The target is a Stress responsive A/B Barrel Domain from Bacteroidia.

Target sequence: MIKHLVLFKLKAFATEAAKTAKLNEIKKSLEALPATIKVIKSLEVGINVNPDEDYDIALSVEVETMDDLEIYAKHPDHVACGAILRAVMQSRACVDYLI

Starting antibody Fv, with its heavy chain (HC) and light chain (LC) each numbered sequentially: VH: QVQLVESGGGVVQPGRSLRLSCAASGFTVIDYFMHWVRQAPGKGLEWVAVIIQGSDEKYYADSVKGRFTISRDNSKNTLYLQMNSLRAEDTAVYYCARALLDRRNQPVGFEIWGQGTMVTVSS VL: DIQMTQSPSTLSASVGDRVTITCRASQSVGSSLAWYQQKPGKAPKLLIYKASTLQSGVPLRFSGSGSGTEFTLTISSLQPDDFATYYCQQLYEGLTFGQGTKVEIK

This is the structural model for those sequences.
Amino acid sequence: MIKHLVLFKLKAFATEAAKTAKLNEIKKSLEALPATIKVIKSLEVGINVNPDEDYDIALSVEVETMDDLEIYAKHPDHVACGAILRAVMQSRACVDYLI
Amino acid sequence: QVQLVESGGGVVQPGRSLRLSCAASGFTVIDYFMHWVRQAPGKGLEWVAVIIQGSDEKYYADSVKGRFTISRDNSKNTLYLQMNSLRAEDTAVYYCARALLDRRNQPVGFEIWGQGTMVTVSS
Amino acid sequence: DIQMTQSPSTLSASVGDRVTITCRASQSVGSSLAWYQQKPGKAPKLLIYKASTLQSGVPLRFSGSGSGTEFTLTISSLQPDDFATYYCQQLYEGLTFGQGTKVEIK
């Protein structure tokens, strides 16, 4: 089992309302992925509640194998989520590990 | 030393135009959210406009939308407010301000202010 | 637009008094609220941001609390330098200021 753990930091927004709306859009888009990407064993999206930490949103995904992670990464629905994120993303950090 | 200095205020007739300048020193204006805030004599503070960190994205209060334009000249490290179709209710001291950003790049308050420049609109 | 209402509009107090100023938002602004002090003829000075975080260089007698729609600025023991007008500002949407609270010598 592979855990794919990703943190995203967004670019600056004019208002907190606009940023909140974008984070919720990203969360909903990512949470829709298990319905169409069958290699996903579990998926969780968390929006940061601690204003003293740097990252805005966390994605945790579990898949069986590294080959399954590649299927996930290349899936058209994941690619579409990636496009939404790239439009507003400042930085990203990721670790993939065995569980 | 971080400083903001406004200029270009004066007395003008209704319907006329005026451009305010805000010269910044000790930091680079493109790296910050930059704002205009005004205060009518004996009244409270009113936010007017913002230009976003690192871009030309701009937002305005409804009271000035369509009449005022915020801009910056990065080569002069200067913020501007172009005020067109001026009205008596635009009479105020105009401050420029730099936003404080949190760790996630969101504005949380105005940490640096200029001294203000007075604009009087009267016939 | 989010309306910000401060109370009281004017407050008379003596040196050493505990002073409380409130700010009410017409809808939730979360913790996106700042407090400013302004003296006559001067620009405002940031005191508090994110509802409760003290700006660097601001005396510890100042504190902020609240979230959502109700916020409080407290001065634990009023000093001569604290006679001023105080403003709240929401930064959730539209960047609206309260109308101000003038703290006067009694």
């Amino acid at each position: 089992m592979i855990k794919h753990l990703v943190l995203f930091k967004l670019k600056a927004f004019a208002t907190e309302a606009a940023k909140t709306a974008k984070l919720n859009e990203i969360k909903k888009s990512l949470e829709a992925l298990p319905a169409t990407i069958k290699v996903i064993k579990s998926l969780e999206v968390g929006i940061n509640v601690n204003p003293d930490e740097d990252y805005d949103i966390a994605l945790s995904v579990e898949v069986e194998t590294m080959d399954d992670l590649e299927i996930y990464a290349k899936h058209p629905d994941h690619v579409a989520c990636g496009a939404i994120l790239r439009a507003v993303m400042q930085s990203r950090a990721c670790v993939d590990y065995l569980i | 030393q971080v400083q903001l200095v406004e200029s270009g205020g004066g007395v003008v007739q209704p319907g006329r135009s005026l451009r305010l300048s805000c010269a910044a020193s000790g930091f680079t204006v493109i790296d910050y959210f930059m704002h205009w805030v005004r205060q009518a004599p004996g009244k409270g503070l009113e936010w007017v406009a913002v230009i976003i960190q690192g871009s030309d994205e701009k937002y305005y209060a409804d009271s000035v939308k369509g009449r005022f334009t915020i801009s910056r000249d990065n080569s002069k490290n200067t913020l501007y407010l172009q005020m067109n179709s001026l009205r008596a209710e635009d009479t105020a001291v105009y401050y420029c301000a730099r936003a404080l950003l949190d760790r996630r790049n969101q504005p949380v308050g105005f940490e640096i202010w200029g001294q203000g420049t007075m604009v009087t609109v009267s016939s | 637009d989010i309306q910000m209402t401060q109370s009281p509009s004017t407050l008379s107090a003596s040196v050493g008094d505990r002073v409380t100023i409130t700010c009410r938002a017409s809808q939730s602004v979360g913790s996106s609220l700042a407090w400013y002090q302004q003296k006559p003829g001067k620009a405002p000075k940031l005191l508090i941001y994110k509802a409760s975080t003290l700006q660097s260089g601001v005396p510890l007698r100042f504190s902020g609390s609240g979230s959502g729609t109700e916020f409080t600025l407290t001065i634990s023991s009023l000093q001569p330098d604290d006679f001023a007008t105080y403003y709240c500002q929401q930064l959730y949407e539209g960047l609206t200021f309260g109308q101000g609270t003038k703290v006067e010598i009694k």

Every structure and outcome here is a computed prediction, untested by experiment.

## Mutant 1

We begin with HC R104V/Q106K, and the modelled interface deteriorates sharply. In the starting design, HC Arg104 in CDR-H3 forms a salt bridge with the target's Asp56 and hydrogen bonds to the backbone of Asn48 and Glu53. HC Gln106 bonds to the backbone of Phe13. (Residues without a chain label are the target's.) Valine's side chain can make no such bonds, but the mutant has no reliable pose to inspect. The start remains our working design.

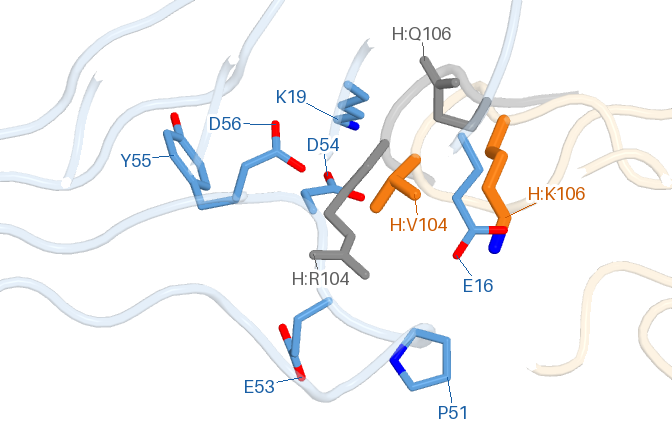
HC R104V/Q106K near Glu16, Lys19 and Asp56, with old side chains gray, new ones orange and target residues blue. These views use one predicted model apiece and draw its polar contacts as dashes; the description keeps to bonds found in a majority of the models.

## Mutant 2

With HC Y59F/R104Y and LC L91F/Y92E, the modelled interface again deteriorates badly, and its pose is uncertain. HC position 104 loses its charge. LC Tyr92, which lies against Glu16 and Ala17 on a target helix, becomes an acid that Glu16 may repel.

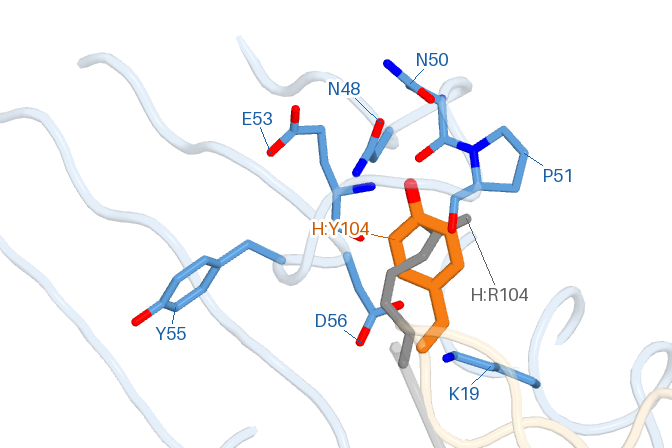
HC R104Y, laid onto the earlier design's pose, near Lys19, Asn48 and Asp56.

## Mutant 3

HC F33Y/Y59L with LC Y92E/E93D brings another large deterioration. The original side chains all rest on one stretch: HC Phe33 on Ala12 and Phe13, HC Tyr59 on Ala14, and the LC pair on Ala17. Disturbing so much packing could be costly, though no dependable pose emerges to confirm it.

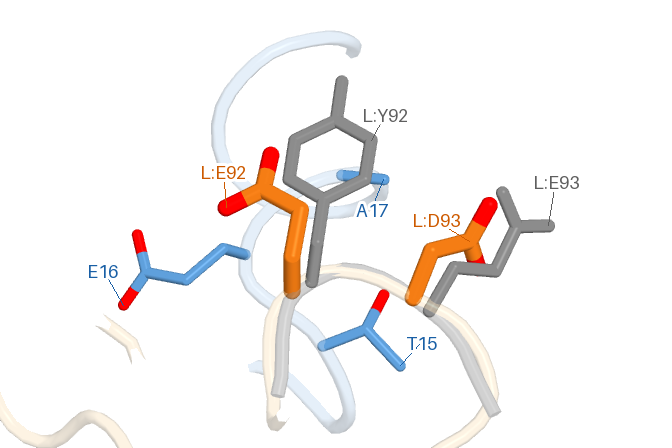
LC Y92E/E93D beside Thr15, Glu16 and Ala17.

## Mutant 4

Next come HC R104K/P107I and LC E93R/G94Y, and the modelled interface deteriorates severely. Lysine keeps the charge of HC Arg104 but lacks its broad, hydrogen-bonding guanidinium group. The other replacements add bulk near residues 13 to 17. With the pose unresolved, either could matter.

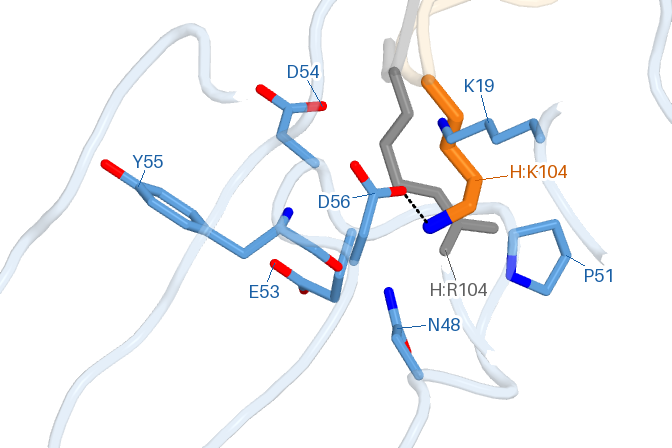
HC R104K near Asn48, Glu53 and Asp56.

## Mutant 5

Under HC F33Y and LC L91Y, the modelled interface deteriorates greatly and has no trustworthy pose. HC position 33 gains only a hydroxyl beside Ala12 and Phe13, while LC Leu91 only grazes Glu16 to begin with. The larger ring at LC 91 might crowd the antibody's own loops, but the contacts don't explain the loss.

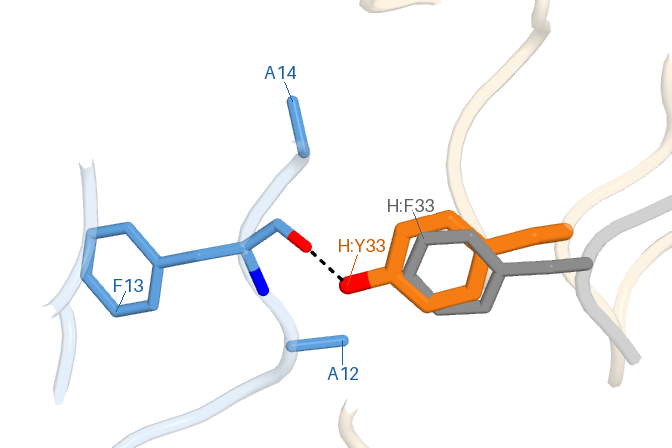
HC F33Y beside Ala12, Phe13 and Ala14.

## Mutant 6

HC F33W/R103K with LC S32V/G94W leaves the modelled interface about level. HC Trp33 covers Phe13 and Ala14, LC Trp94 reaches Ala14 and Thr15, and LC Val32 meets Glu16. However, HC Lys103 lacks the arginine's salt bridge with Asp54, and HC Arg104 loses its bond to Glu53 while pairing with Glu16. Gains and losses plausibly cancel, and we keep the start.

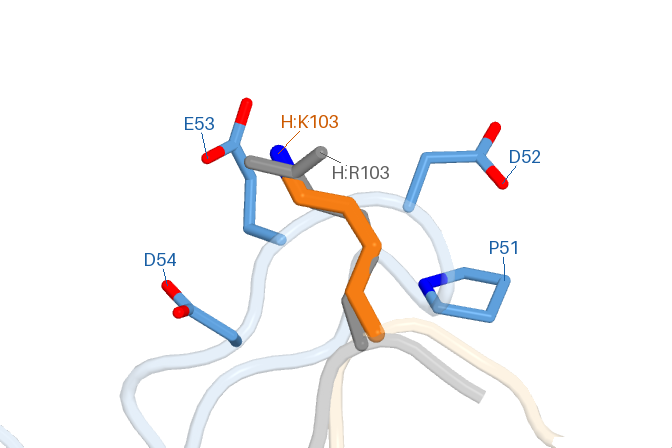
HC R103K beside Asp52, Glu53 and Asp54.

## Mutant 7

The modelled interface deteriorates with HC Q106Y and LC Y92H. HC Gln106 sits against Phe13 and Lys19, where a rigid ring may fit poorly, and histidine offers Glu16 and Ala17 less surface than LC Tyr92. Both ideas are inferences, since the mutant cannot be placed reliably.

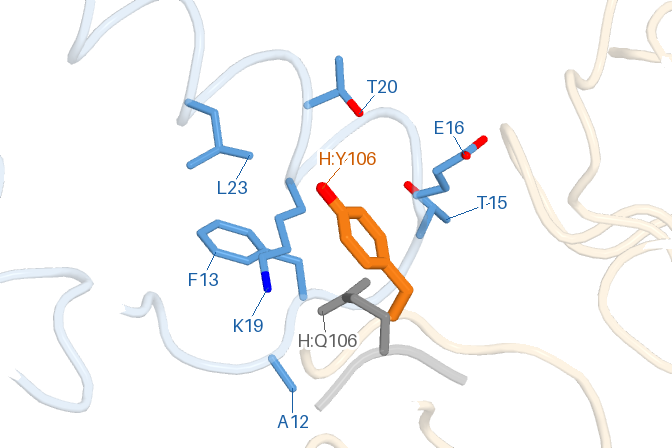
HC Q106Y near Phe13, Glu16 and Lys19.

## Mutant 8

For HC R103K/R104P with LC S32Y/L91D, the modelled interface deteriorates steeply, leaving the pose in doubt. Both arginines facing the target's acidic residues are gone, and proline constrains a backbone that had bonded to Lys19. LC Asp91 also puts a negative charge near Glu16.

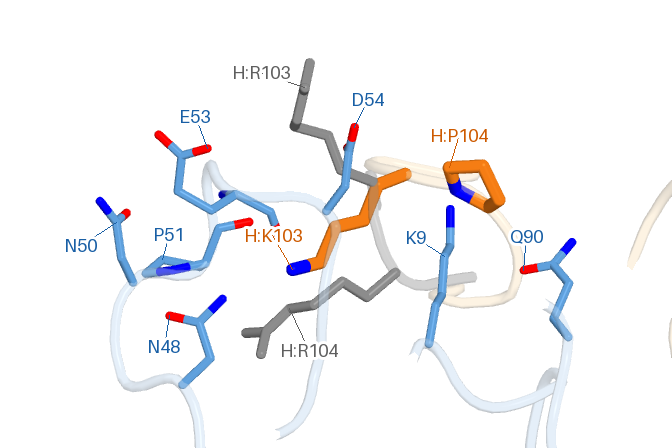
HC R103K/R104P, laid onto the earlier design's pose, near Lys9, Glu53 and Asp54.

## Mutant 9

Combining HC Q53G/Y59W/R104L with LC Y92M makes the modelled interface deteriorate heavily. There is no convincing pose, but leucine cannot pair with Asp56 as HC Arg104 does. The tyrosines resting on Ala14 and Ala17 change too, so the cause may be shared.

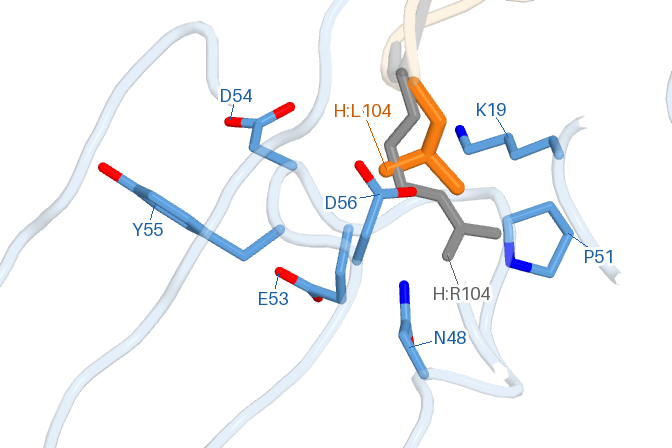
HC R104L near Asn48, Asp54 and Asp56.

## Mutant 10

With HC R104T and LC Y92W the modelled interface deteriorates, and here we can inspect the contacts. LC Trp92 keeps its backbone bonds to Glu16 and Ala17 and extends to Thr20. HC Thr104 bonds only to Lys19, abandoning Asp56 and the neighbouring loop, while HC Asn105 leaves Ala12. The short threonine looks the likelier cause.

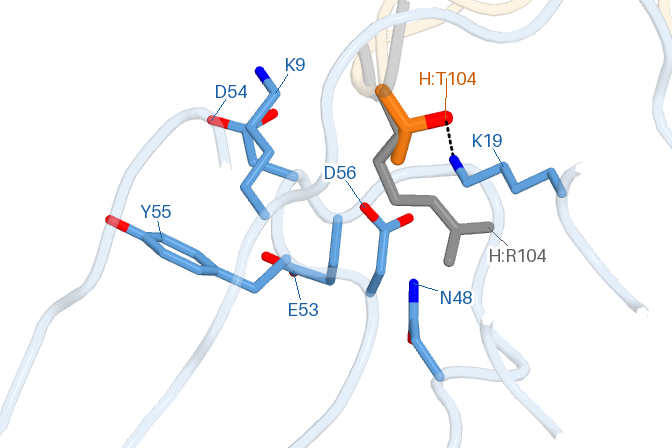
HC R104T near Lys19, Glu53 and Asp56.

## Mutant 11

HC Y59W with LC Y92H produces a large deterioration in the modelled interface, with no settled pose. HC Arg104 is intact, so it is evidently not sufficient. The fit of the tyrosines against Ala14 and Ala17 may matter too.

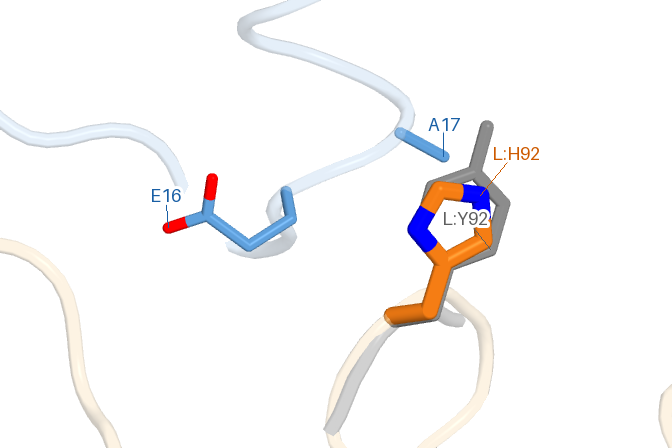
LC Y92H beside Glu16 and Ala17.

## Mutant 12

Now take LC K50R/L95F: the modelled interface improves. Neither original residue has a steady target contact. LC Arg50, in CDR-L2, lies against Pro51 and forms a salt bridge with Asp52. LC Phe95 brushes Ala14, which HC Phe33 now also reaches. The gain probably comes from adding contacts while sparing the existing ones. This becomes the working design.

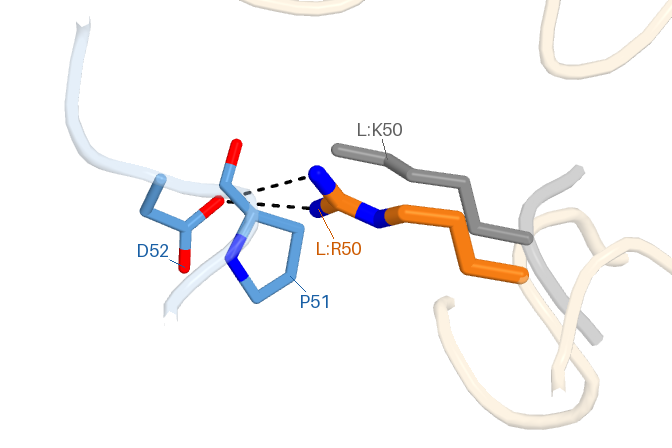
LC K50R beside Pro51 and Asp52.

## Mutant 13

On that background, HC L101M/R103A/Q106L with LC G30R improves the modelled interface again. HC Ala103 gives up the Asp54 salt bridge but keeps its backbone bond to Lys9. HC Leu106 trades the bond to Phe13 for contact with Glu16 and Lys19, whose carbon stems may suit a nonpolar partner. LC Arg30 just reaches Glu16 and Thr20, and HC Met101 makes no steady contact. We carry the whole set forward without knowing which part helps.

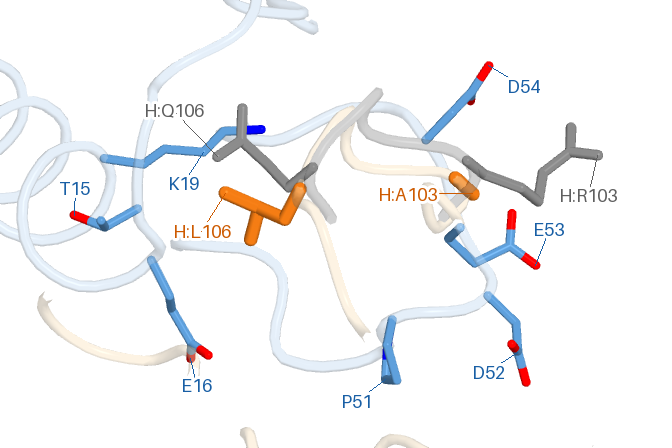
HC R103A/Q106L near Glu16, Lys19, Asp52 and Asp54.

## Mutant 14

After HC F33N/I52V/A103K/L106Q, the modelled interface is essentially unchanged. HC Asn33 exchanges aromatic packing for a hydrogen bond to the Phe13 backbone, and HC Val52 spreads across Ala12 to Ala14. HC Lys103 makes no salt bridge, and HC Gln106 lacks the leucine's contact with Lys19. These trades seem to balance, and the working design stays.

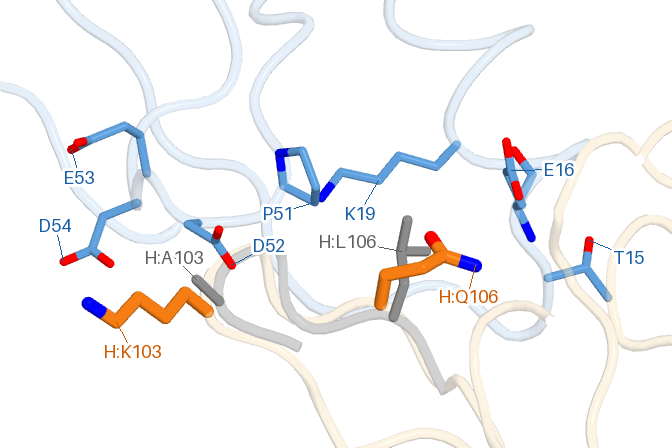
HC A103K/L106Q near Glu16, Lys19 and Asp52.

## Mutant 15

With HC F33N/D102S/A103R and LC S32N, the modelled interface improves. The restored HC Arg103 regains its Asp54 salt bridge and its bond to the Asp52 backbone. HC Asn33 bonds to the Phe13 backbone, and LC Asn32 to Glu16. HC Ser102 has no steady contact but removes a negative charge near the acidic loop. These changes seem to outweigh LC Arg50 leaving Pro51 and LC Tyr92 losing its bond to Glu16. This is our new working design.

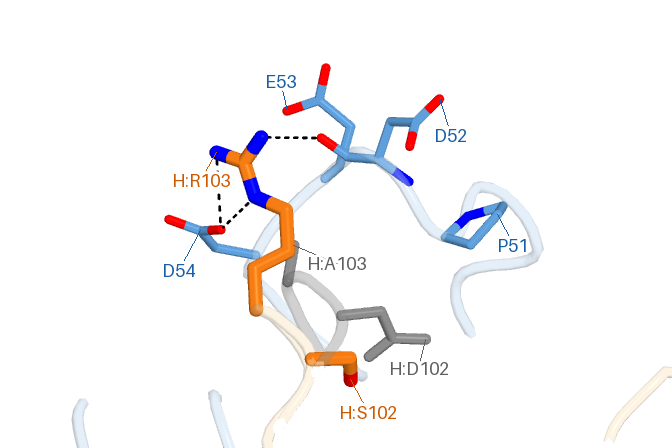
HC D102S/A103R near Pro51, Asp52 and Asp54.

## Mutant 16

HC N33Y/R104K causes the modelled interface to deteriorate sharply. HC Tyr33 keeps the bond to Phe13 and adds packing, but HC Lys104 loses Asp56, Asp54 and Pro51. Nearby, HC Asn105 parts from Lys11 and Phe13, and HC Pro107 from Ala14. Either replacement may be unseating CDR-H3.

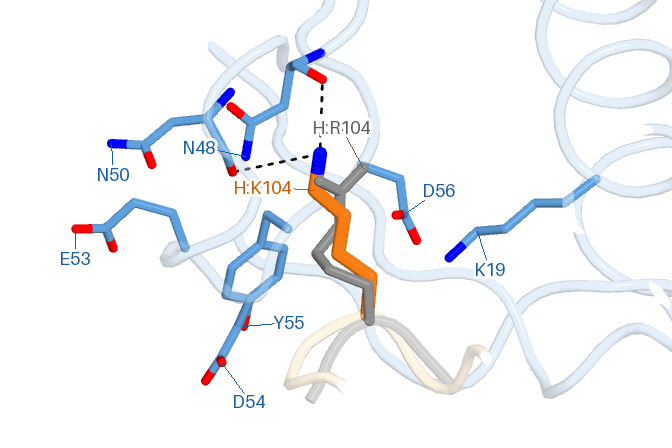
HC R104K near Asn48, Asn50 and Asp56.

## Mutant 17

The modelled interface deteriorates markedly with HC R104Q/N105T/P107I and LC F95Y. Neutral HC Gln104 retains only the backbone bond to Lys19. HC Thr105 touches Ala12 but loses the asparagine's bonds to Leu10, Phe13 and Gln90, and HC Ile107 hardly reaches Ala14. A new bond from LC Tyr95 to the Ala14 backbone apparently cannot compensate.

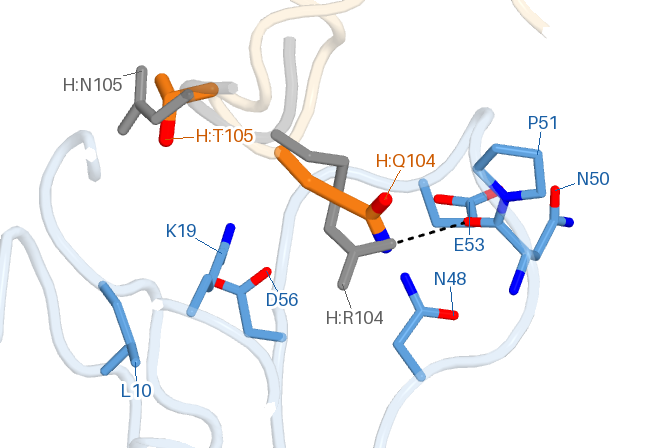
HC R104Q/N105T near Leu10, Lys19 and Asp56.

## Mutant 18

With HC Y59Q/R104K/N105D and LC Y92R, the modelled interface deteriorates greatly. Yet salt bridges form: HC Lys104 with Asp56, HC Asp105 with Lys9, and LC Arg92 with Glu16. What goes is the contact of HC 104 with Asn48, Asn50 and Asp54, the bonds of HC 105 to Leu10 and Phe13, and the close fit of HC 59 on Ala14. Charge pairing alone seems a poor substitute.

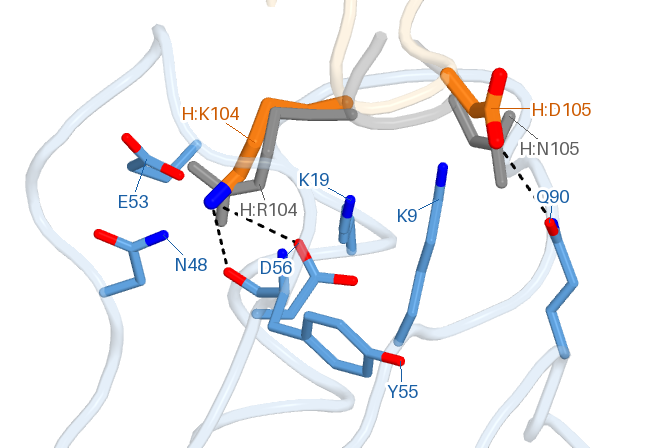
HC R104K/N105D near Lys9, Asp56 and Gln90.

## What the target asks of a binder

The best design is mutant 15, whose modelled interface is confidently placed and far better than the start's. It carries HC F33N/L101M/D102S/Q106L and LC G30R/S32N/K50R/L95F.

Its sequence: VH: QVQLVESGGGVVQPGRSLRLSCAASGFTVIDYNMHWVRQAPGKGLEWVAVIIQGSDEKYYADSVKGRFTISRDNSKNTLYLQMNSLRAEDTAVYYCARALMSRRNLPVGFEIWGQGTMVTVSS VL: DIQMTQSPSTLSASVGDRVTITCRASQSVRSNLAWYQQKPGKAPKLLIYRASTLQSGVPLRFSGSGSGTEFTLTISSLQPDDFATYYCQQLYEGFTFGQGTKVEIK

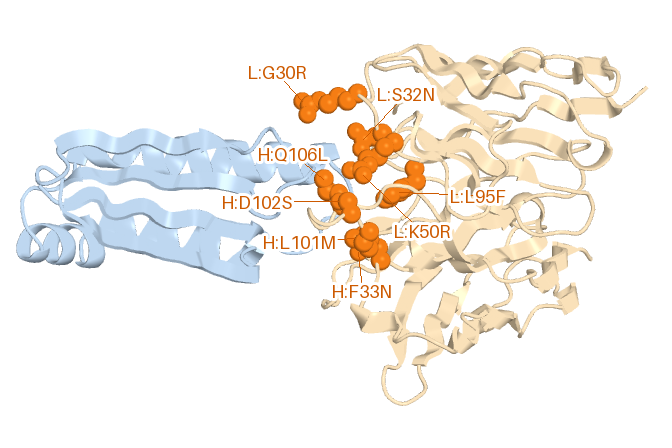
The final complex, with the target pale blue, the binder pale orange and side chains that differ from the start as orange spheres.

The predictions favor arginine at HC 104, long enough to pair with Asp56 while contacting the loop from Asn48 to Asp54. Every mutant replacing it deteriorates, even with lysine, although none changes it alone. They also favor HC Asn105, which bonds to Leu10, Phe13 and Gln90. HC Arg103 suits Asp52 and Asp54, but that position tolerates alanine and lysine.

Along Ala12 to Ala17, the predictions favor close packing from HC Ile52, Tyr59 and Pro107 and LC Tyr92 and Phe95, with HC Asn33 bonding to the backbone. Glu16 suits a positive charge at LC 30, a hydrogen-bond donor at LC 32 and nonpolar contact from HC Leu106.

Besides losing HC Arg104 or Asn105, the changes to avoid are tyrosine at HC 33 and replacements of HC Tyr59, LC Leu91 or LC Tyr92. These appear only in mutants that deteriorate, though always alongside other changes. Overall, the predictions favor preserving these positions and adding contacts around them.